User: The target is bacterial small ribosomal subunit protein uS8: MSIDTIGNFLTIIRNGVMISKRDVSMPYSKIKHEIAQILKDEGFIKDVIVEEDKNNKSFKRLKLFLKYASGESVIHEITRISTPGCRVYESVSKVKPVIGGLGITILTTSKGLMTNKQAKKLAVGGEIICTVW

The starting nanobody is: QLQLQESGPGLVKPSETLSLTCTVSGGSISGSRVFWGWIRQPPGKGLEWIGHIFDSGKTRYNPSLENRVTISVDTSKNQFSLKLSSVTAADTAVYYCARTVIDRRWGPYLDVRGQGTLVTVSS

The two are predicted to dock like this:
């Protein structure tokens, strides 16, 4: 399938913060949950929960609580880097070090989904999923 | 060439407010796609981000500190400042002011940092 489900997920978040929504919701997937957990751990969103559909317990939804400070979104920018039509990979030698809280790059690597800080520490490169700052 | 210099008291009593100023020279504090901020390094530990501010006044603070931190900008003096309230011995560190710029693939990174100033919290 050529649909960019990660791109759609990030767009839902971007649109939500642009109109100051309290939360956003989308169909669950493991990679979306992992990305959202990274966003929470890095202070970009307030929380993430998994909800079951009341009428069909086979279906799950992911709900992200968006974070604001002084009336403005904590997320300044989310940029999708690698897409199904144009994949972007980088070696570990090109991973820039980052001080937590300035912003992050999220990668998929042979050792899993992680931030640029974790990728540098584990000496792995990978596909650049997105940047958030 | 842009330079950053920290100034302020090197000794602060517990429960008081730590106050530092960063003076920017060789360039303007006003600009787009840059952040002005503070980081610190406690003795024997790695660097810890405190927070940053755009020239628009938008701020972002480390969640572990956000209740105690205020960062502000004075464009007329080409300065920005840090206030950290209710300090304890755990706030003893070398404090650095810094400029952060946006890389098109990797996002924000520090491109200029001050020399650092040691602030000790002690009775």
């Amino acid at each position: 399938m050529s649909i960019d489900t990660i791109g759609n997920f990030l767009t839902i978040i971007r649109n939500g913060v642009m109109i100051s929504k309290r939360d956003v919701s989308m169909p669950y997937s493991k990679i979306k949950h992992e990305i959202a957990q990274i966003l929470k751990d890095e202070g970009f969103i307030k929380d993430v929960i998994v909800e079951e559909d009341k009428n069909n317990k086979s279906f799950k939804r992911l709900k992200l609580f968006l974070k604001y400070a002084s009336g403005e979104s904590v997320i300044h920018e989310i940029t999708r880097i690698s897409t199904p039509g144009c994949r972007v990979y980088e070696s570990v030698s090109k991973v820039k070090p980052v001080i937590g809280g300035l912003g992050i790059t999220i990668l998929t690597t042979s050792k899993g989904l992680m931030t640029n800080k974790q990728a540098k520490k584990l000496a792995v490169g990978g596909e650049i999923i997105c940047t958030v700052w | 060439q842009l330079q950053l210099q920290e100034s302020g008291p090197g000794l602060v009593k517990p429960s008081e407010t730590l106050s530092l100023t960063c003076t920017v020279s060789g360039g303007s504090i006003s600009g787009s796609r840059v952040f002005w901020g503070w980081i610190r390094q406690p003795p024997g530990k790695g660097l810890e981000w405190i927070g940053h501010i755009f020239d628009s006044g938008k701020t972002r603070y480390n969640p572990s500190l956000e209740n105690r931190v205020t960062i502000s900008v004075d464009t007329s003096k080409n300065q920005f400042s840090l206030k950290l309230s209710s300090v304890t011995a755990a706030d003893t560190a070398v404090y650095y002011c810094a400029r952060t710029v946006i890389d098109r693939r990797w996002g924000p990174y520090l491109d200029v940092r001050g020399q650092g100033t040691l602030v000790t919290v002690s009775s």

Where do they meet?

Reply: Numbering each chain sequentially, binder Trp106 in CDR3 nestles among target Glu90, Lys94, Val95, Lys96, Thr105, Asn116 and Ile128. All three CDRs touch target Trp133, while the framework meets the target's Ile99–Leu102 loop. These structures and every binding outcome are predicted, not measured.

User: Should glutamine in place of Phe54, in CDR2, go into affinity maturation?

Reply: No; it is predicted to undermine binding. Phe54 rests against target His76 and Trp133, and the mutant cannot be placed reliably. A polar amide may suit those rings less well. The parent, meaning the best design so far, stays.

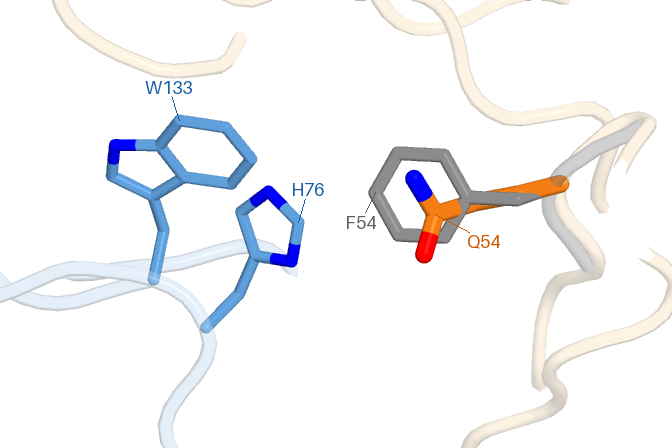
Glutamine in place of Phe54, overlaid on the parent's pose near target His76 and Trp133, with the old side chain gray, the new orange and target residues blue. Dashes in these pictures mark polar contacts in a single prediction; the discussion ignores those that don't recur across predictions.

User: Does asparagine in place of Arg105, in CDR3, improve recognition?

Reply: Yes, predicted recognition improves. Arginine touches target Val88 and forms a salt bridge with Glu90; asparagine hydrogen-bonds to that glutamate and meets target Ile128. A shorter polar group may fit more comfortably. This mutant becomes the parent.

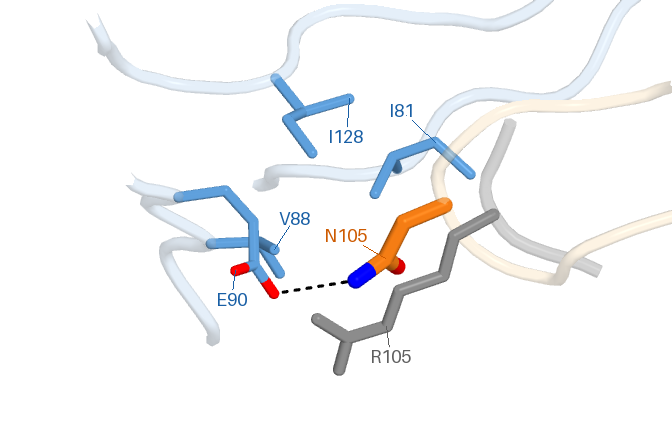
Asparagine in place of Arg105, near target Val88, Glu90 and Ile128.

User: Can glutamine in place of Thr100 together with aspartate in place of Leu110, both in CDR3, be considered beneficial?

Reply: Yes, the predicted benefit is large, and both carry forward. Gln100 leans on target Leu102, which threonine only grazes, while Asp110 keeps target Ile99 but leaves Leu102. Binder Leu47 and Trp49 gain backbone hydrogen bonds with target Gly100, and binder Arg60 trades its bond to target Val74 for contact with Trp133. The target loop may seat better, though neither edit can be credited alone.

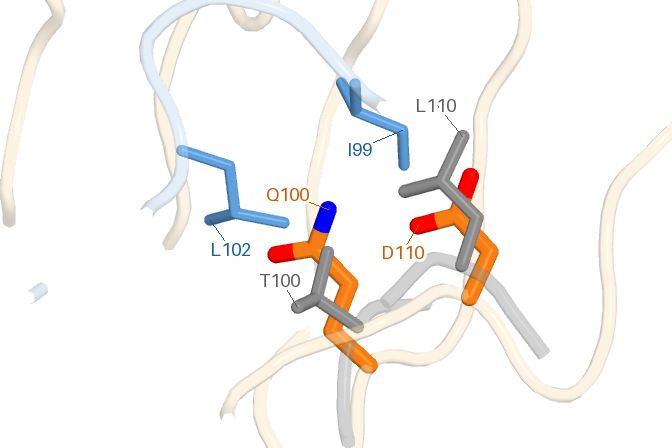
Glutamine in place of Thr100 and aspartate in place of Leu110, near target Ile99 and Leu102.

User: Give a verdict on phenylalanine in place of Arg60, in CDR2: tighter, looser or the same?

Reply: Looser, as modelled. Arginine touches target His76 and Trp133; phenylalanine keeps only His76, and binder Phe54 loses both. Arginine's flexible reach may matter here.

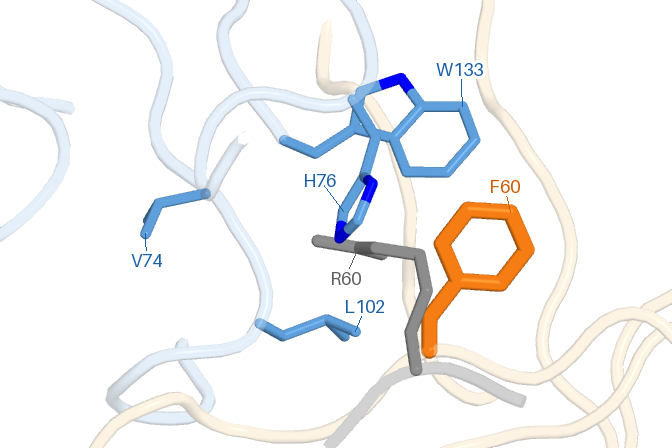
Phenylalanine in place of Arg60, near target His76 and Trp133.

User: Should aspartate in place of Tyr109, in CDR3, go forward?

Reply: No; predicted binding suffers greatly. Either residue touches target Lys96, but binder Pro63, Asp103 and Asp110 lose target Val74, Lys96 and Ile99, respectively. An opposite charge near lysine apparently cannot replace the ring's support.

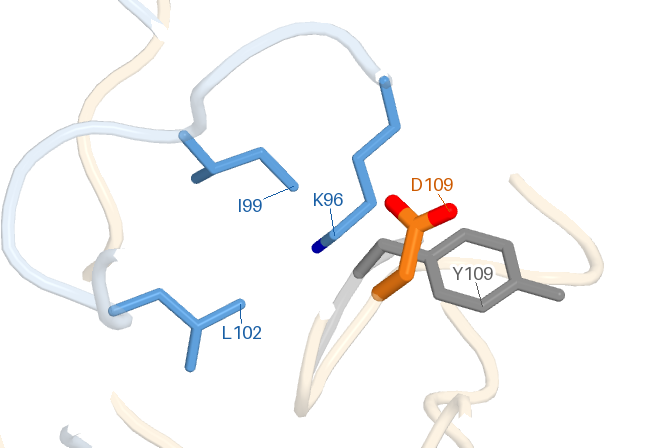
Aspartate in place of Tyr109, near target Lys96 and Ile99.

User: Does tryptophan in place of Pro108, in CDR3, improve recognition?

Reply: No, predicted recognition worsens sharply. Proline fits against target Leu102 and Trp133, whereas the mutant finds no convincing placement. Proline's compact, rigid ring probably shapes the loop.

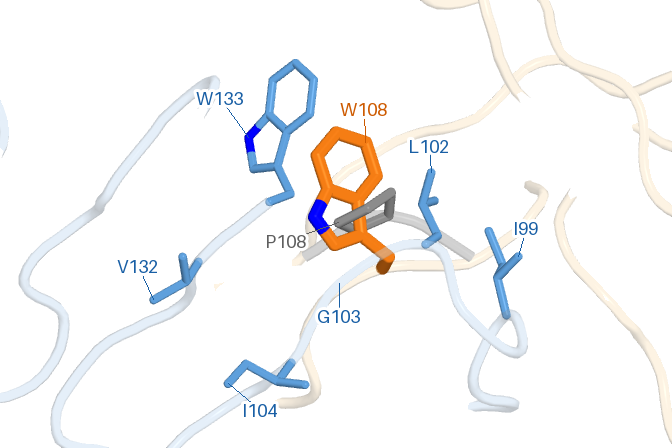
Tryptophan in place of Pro108, near target Leu102 and Trp133.

User: Is tyrosine in place of Trp106, in CDR3, beneficial?

Reply: No, it is predicted to be highly detrimental. Tyrosine keeps target Glu90, Lys96 and Ile128 but loses the rest of tryptophan's pocket, including hydrogen bonds with target Lys94 and Thr105. It bonds to Glu90, while binder Asn105 stops doing so. The larger indole seems necessary to fill this space.

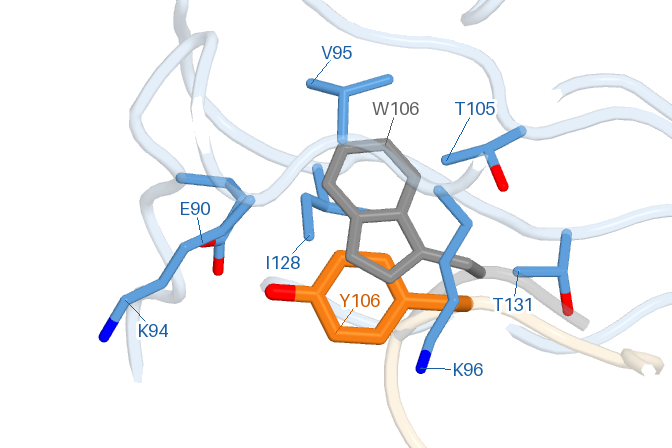
Tyrosine in place of Trp106, near target Glu90, Lys94, Lys96 and Ile128.

User: Tighter, looser or the same with tyrosine in place of Phe35, in CDR1?

Reply: Tighter, by prediction, making this mutant the parent. Both rings lie against target Trp133. Binder Arg60 gains a hydrogen bond to target Leu102's backbone, though binder Phe54 leaves target His76 and Trp133, and binder Trp106 loses its bond to target Thr105. These mixed changes do not clearly explain the gain.

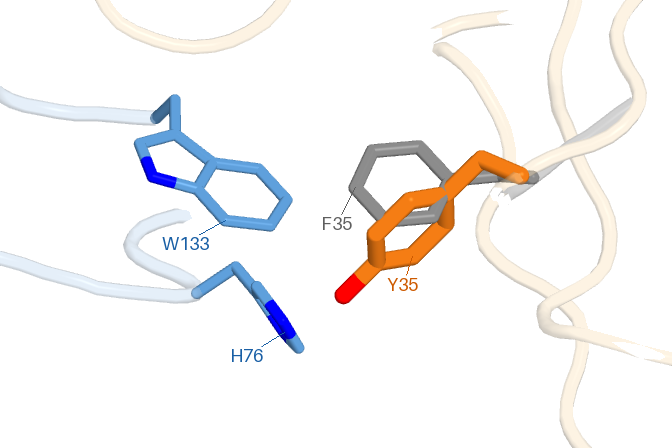
Tyrosine in place of Phe35, near target His76 and Trp133.

User: Should isoleucine in place of His52, in CDR2, enter affinity maturation?

Reply: No; it is expected to undermine binding severely. The side chain switches from target Trp133 to Leu102. Despite some new contacts elsewhere, binder Leu47 loses its bond with target Gly100, and binder Arg60 leaves target His76. Histidine's flat ring may keep the interface aligned.

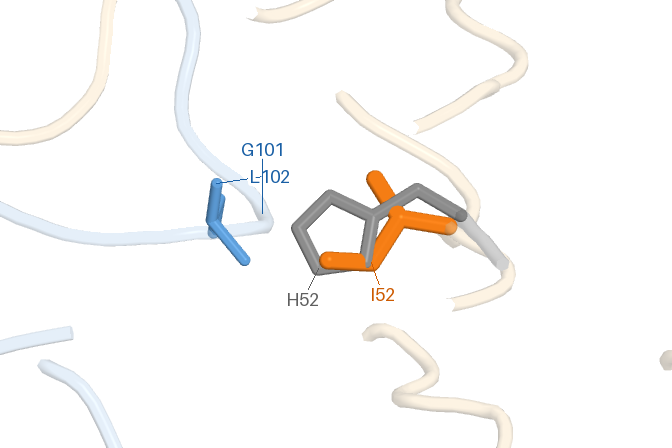
Isoleucine in place of His52, near target Gly101 and Leu102, with the parent overlaid on the mutant's pose.

User: Does serine in place of Tyr109 improve recognition?

Reply: No, computed recognition is far worse. Tyrosine lies against target Lys96, while serine merely brushes it and target Leu102. As with aspartate, losing the broad ring is the likely cost.

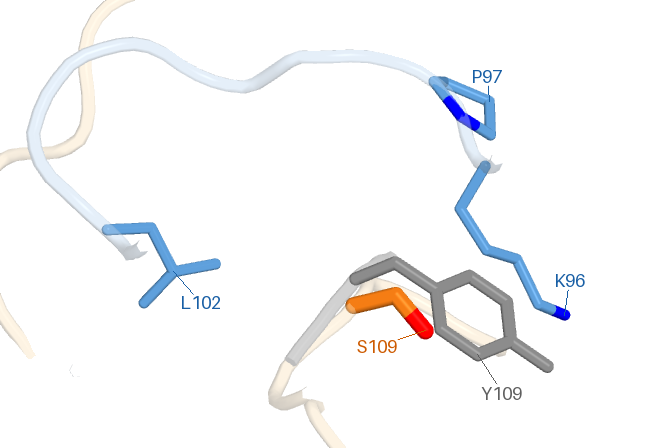
Serine in place of Tyr109, near target Lys96 and Leu102.

User: Can threonine in place of Gly107, in CDR3, be regarded as beneficial?

Reply: No, it is very detrimental in the prediction. Glycine just skims target Thr105, Thr131 and Trp133, and the mutant's placement is uncertain. A branched side chain may crowd the site or strain the loop.

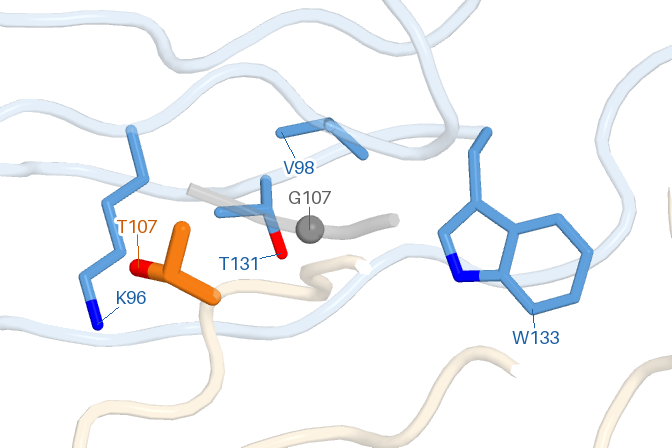
Threonine in place of Gly107, near target Thr131 and Trp133.

User: What is the verdict on tryptophan in place of Tyr35 plus valine in place of Pro108?

Reply: Much looser, as modelled. Both parent residues touch target Trp133, with proline also meeting Leu102, and no dependable complex emerges for the mutant. Losing proline may again hurt, but the edits' effects cannot be separated.

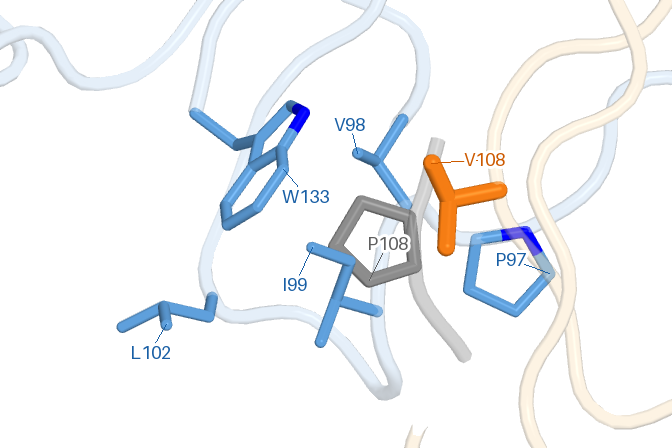
Valine in place of Pro108, near target Leu102 and Trp133.

User: Should tryptophan in place of Asp103, in CDR3, go forward?

Reply: No; predicted binding falls steeply. Aspartate touches target Lys96, and the mutant has no trustworthy arrangement. A small acidic group plausibly suits that lysine's surroundings better than a bulky ring.

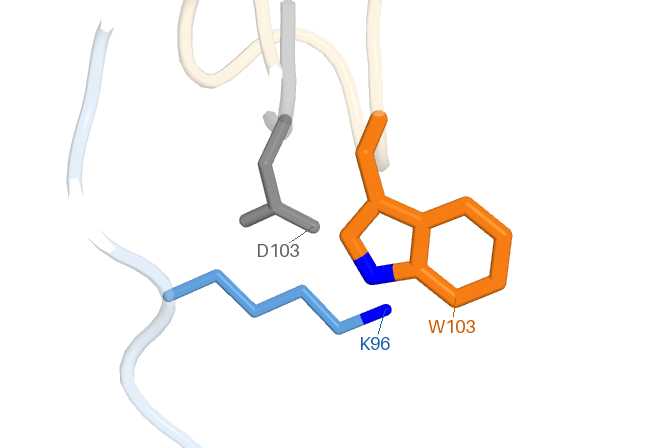
Tryptophan in place of Asp103, near target Lys96.

User: Does serine in place of Arg60 confer better recognition?

Reply: No, predicted recognition worsens greatly. Arginine reaches target His76, Trp133 and the Leu102 backbone; serine holds no lasting contact. Binder Lys58 also loses its salt bridge with target Glu72. Together with the phenylalanine mutant, this suggests that both reach and hydrogen bonding matter.

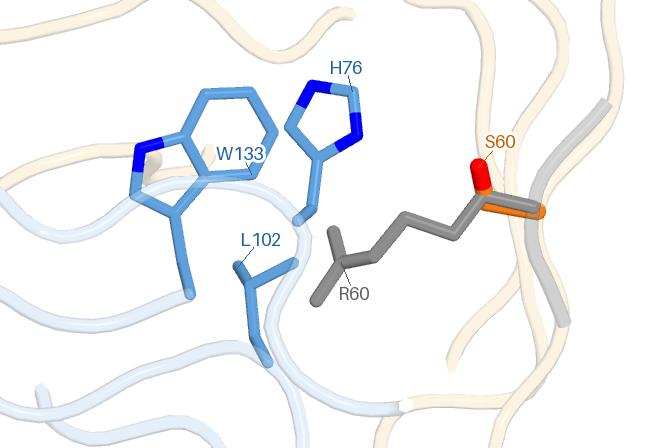
Serine in place of Arg60, near target His76, Leu102 and Trp133.

User: Is methionine in place of Asp110 beneficial for engagement?

Reply: No, it is predicted to be detrimental. Both touch target Ile99, but binder Arg60 shifts from target Leu102 and Trp133 to the Val74 backbone, while binder Trp106 regains its bond to target Thr105. The cost may therefore be indirect.

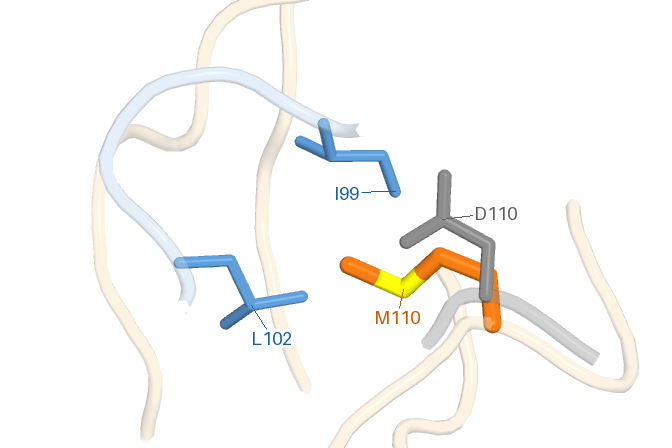
Methionine in place of Asp110, near target Ile99 and Leu102.

User: Which design comes out best?

Reply: The one carrying Tyr35, Gln100, Asn105 and Asp110, with a confidently modelled interface and far better predicted binding than the start: QLQLQESGPGLVKPSETLSLTCTVSGGSISGSRVYWGWIRQPPGKGLEWIGHIFDSGKTRYNPSLENRVTISVDTSKNQFSLKLSSVTAADTAVYYCARQVIDRNWGPYDDVRGQGTLVTVSS

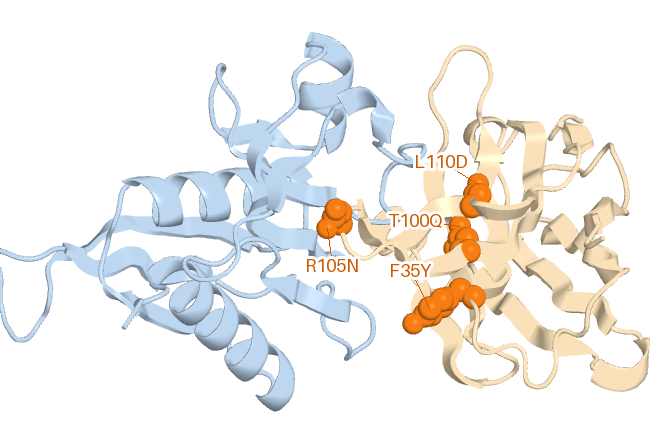
The whole final complex, with the target pale blue, the binder pale orange and side chains differing from the start as orange spheres.

User: What does this target want from a binder?

Reply: The predictions favor a CDR3 with Trp106 filling its pocket, a short polar Asn105 beside it, and compact Gly107 and Pro108 following. They favor aromatic Tyr109 and acidic Asp103 against target Lys96, and the rings of Tyr35 and His52 plus the long Arg60 around target Trp133. At the target's Ile99–Leu102 loop, they favor binder Gln100 and Asp110 as a pair, alongside framework backbone hydrogen bonds.

They argue against adding bulk at binder positions 103, 107 or 108, shrinking the aromatics at 106 or 109, replacing Arg60, or putting aliphatic hydrophobic side chains at 52 or 110.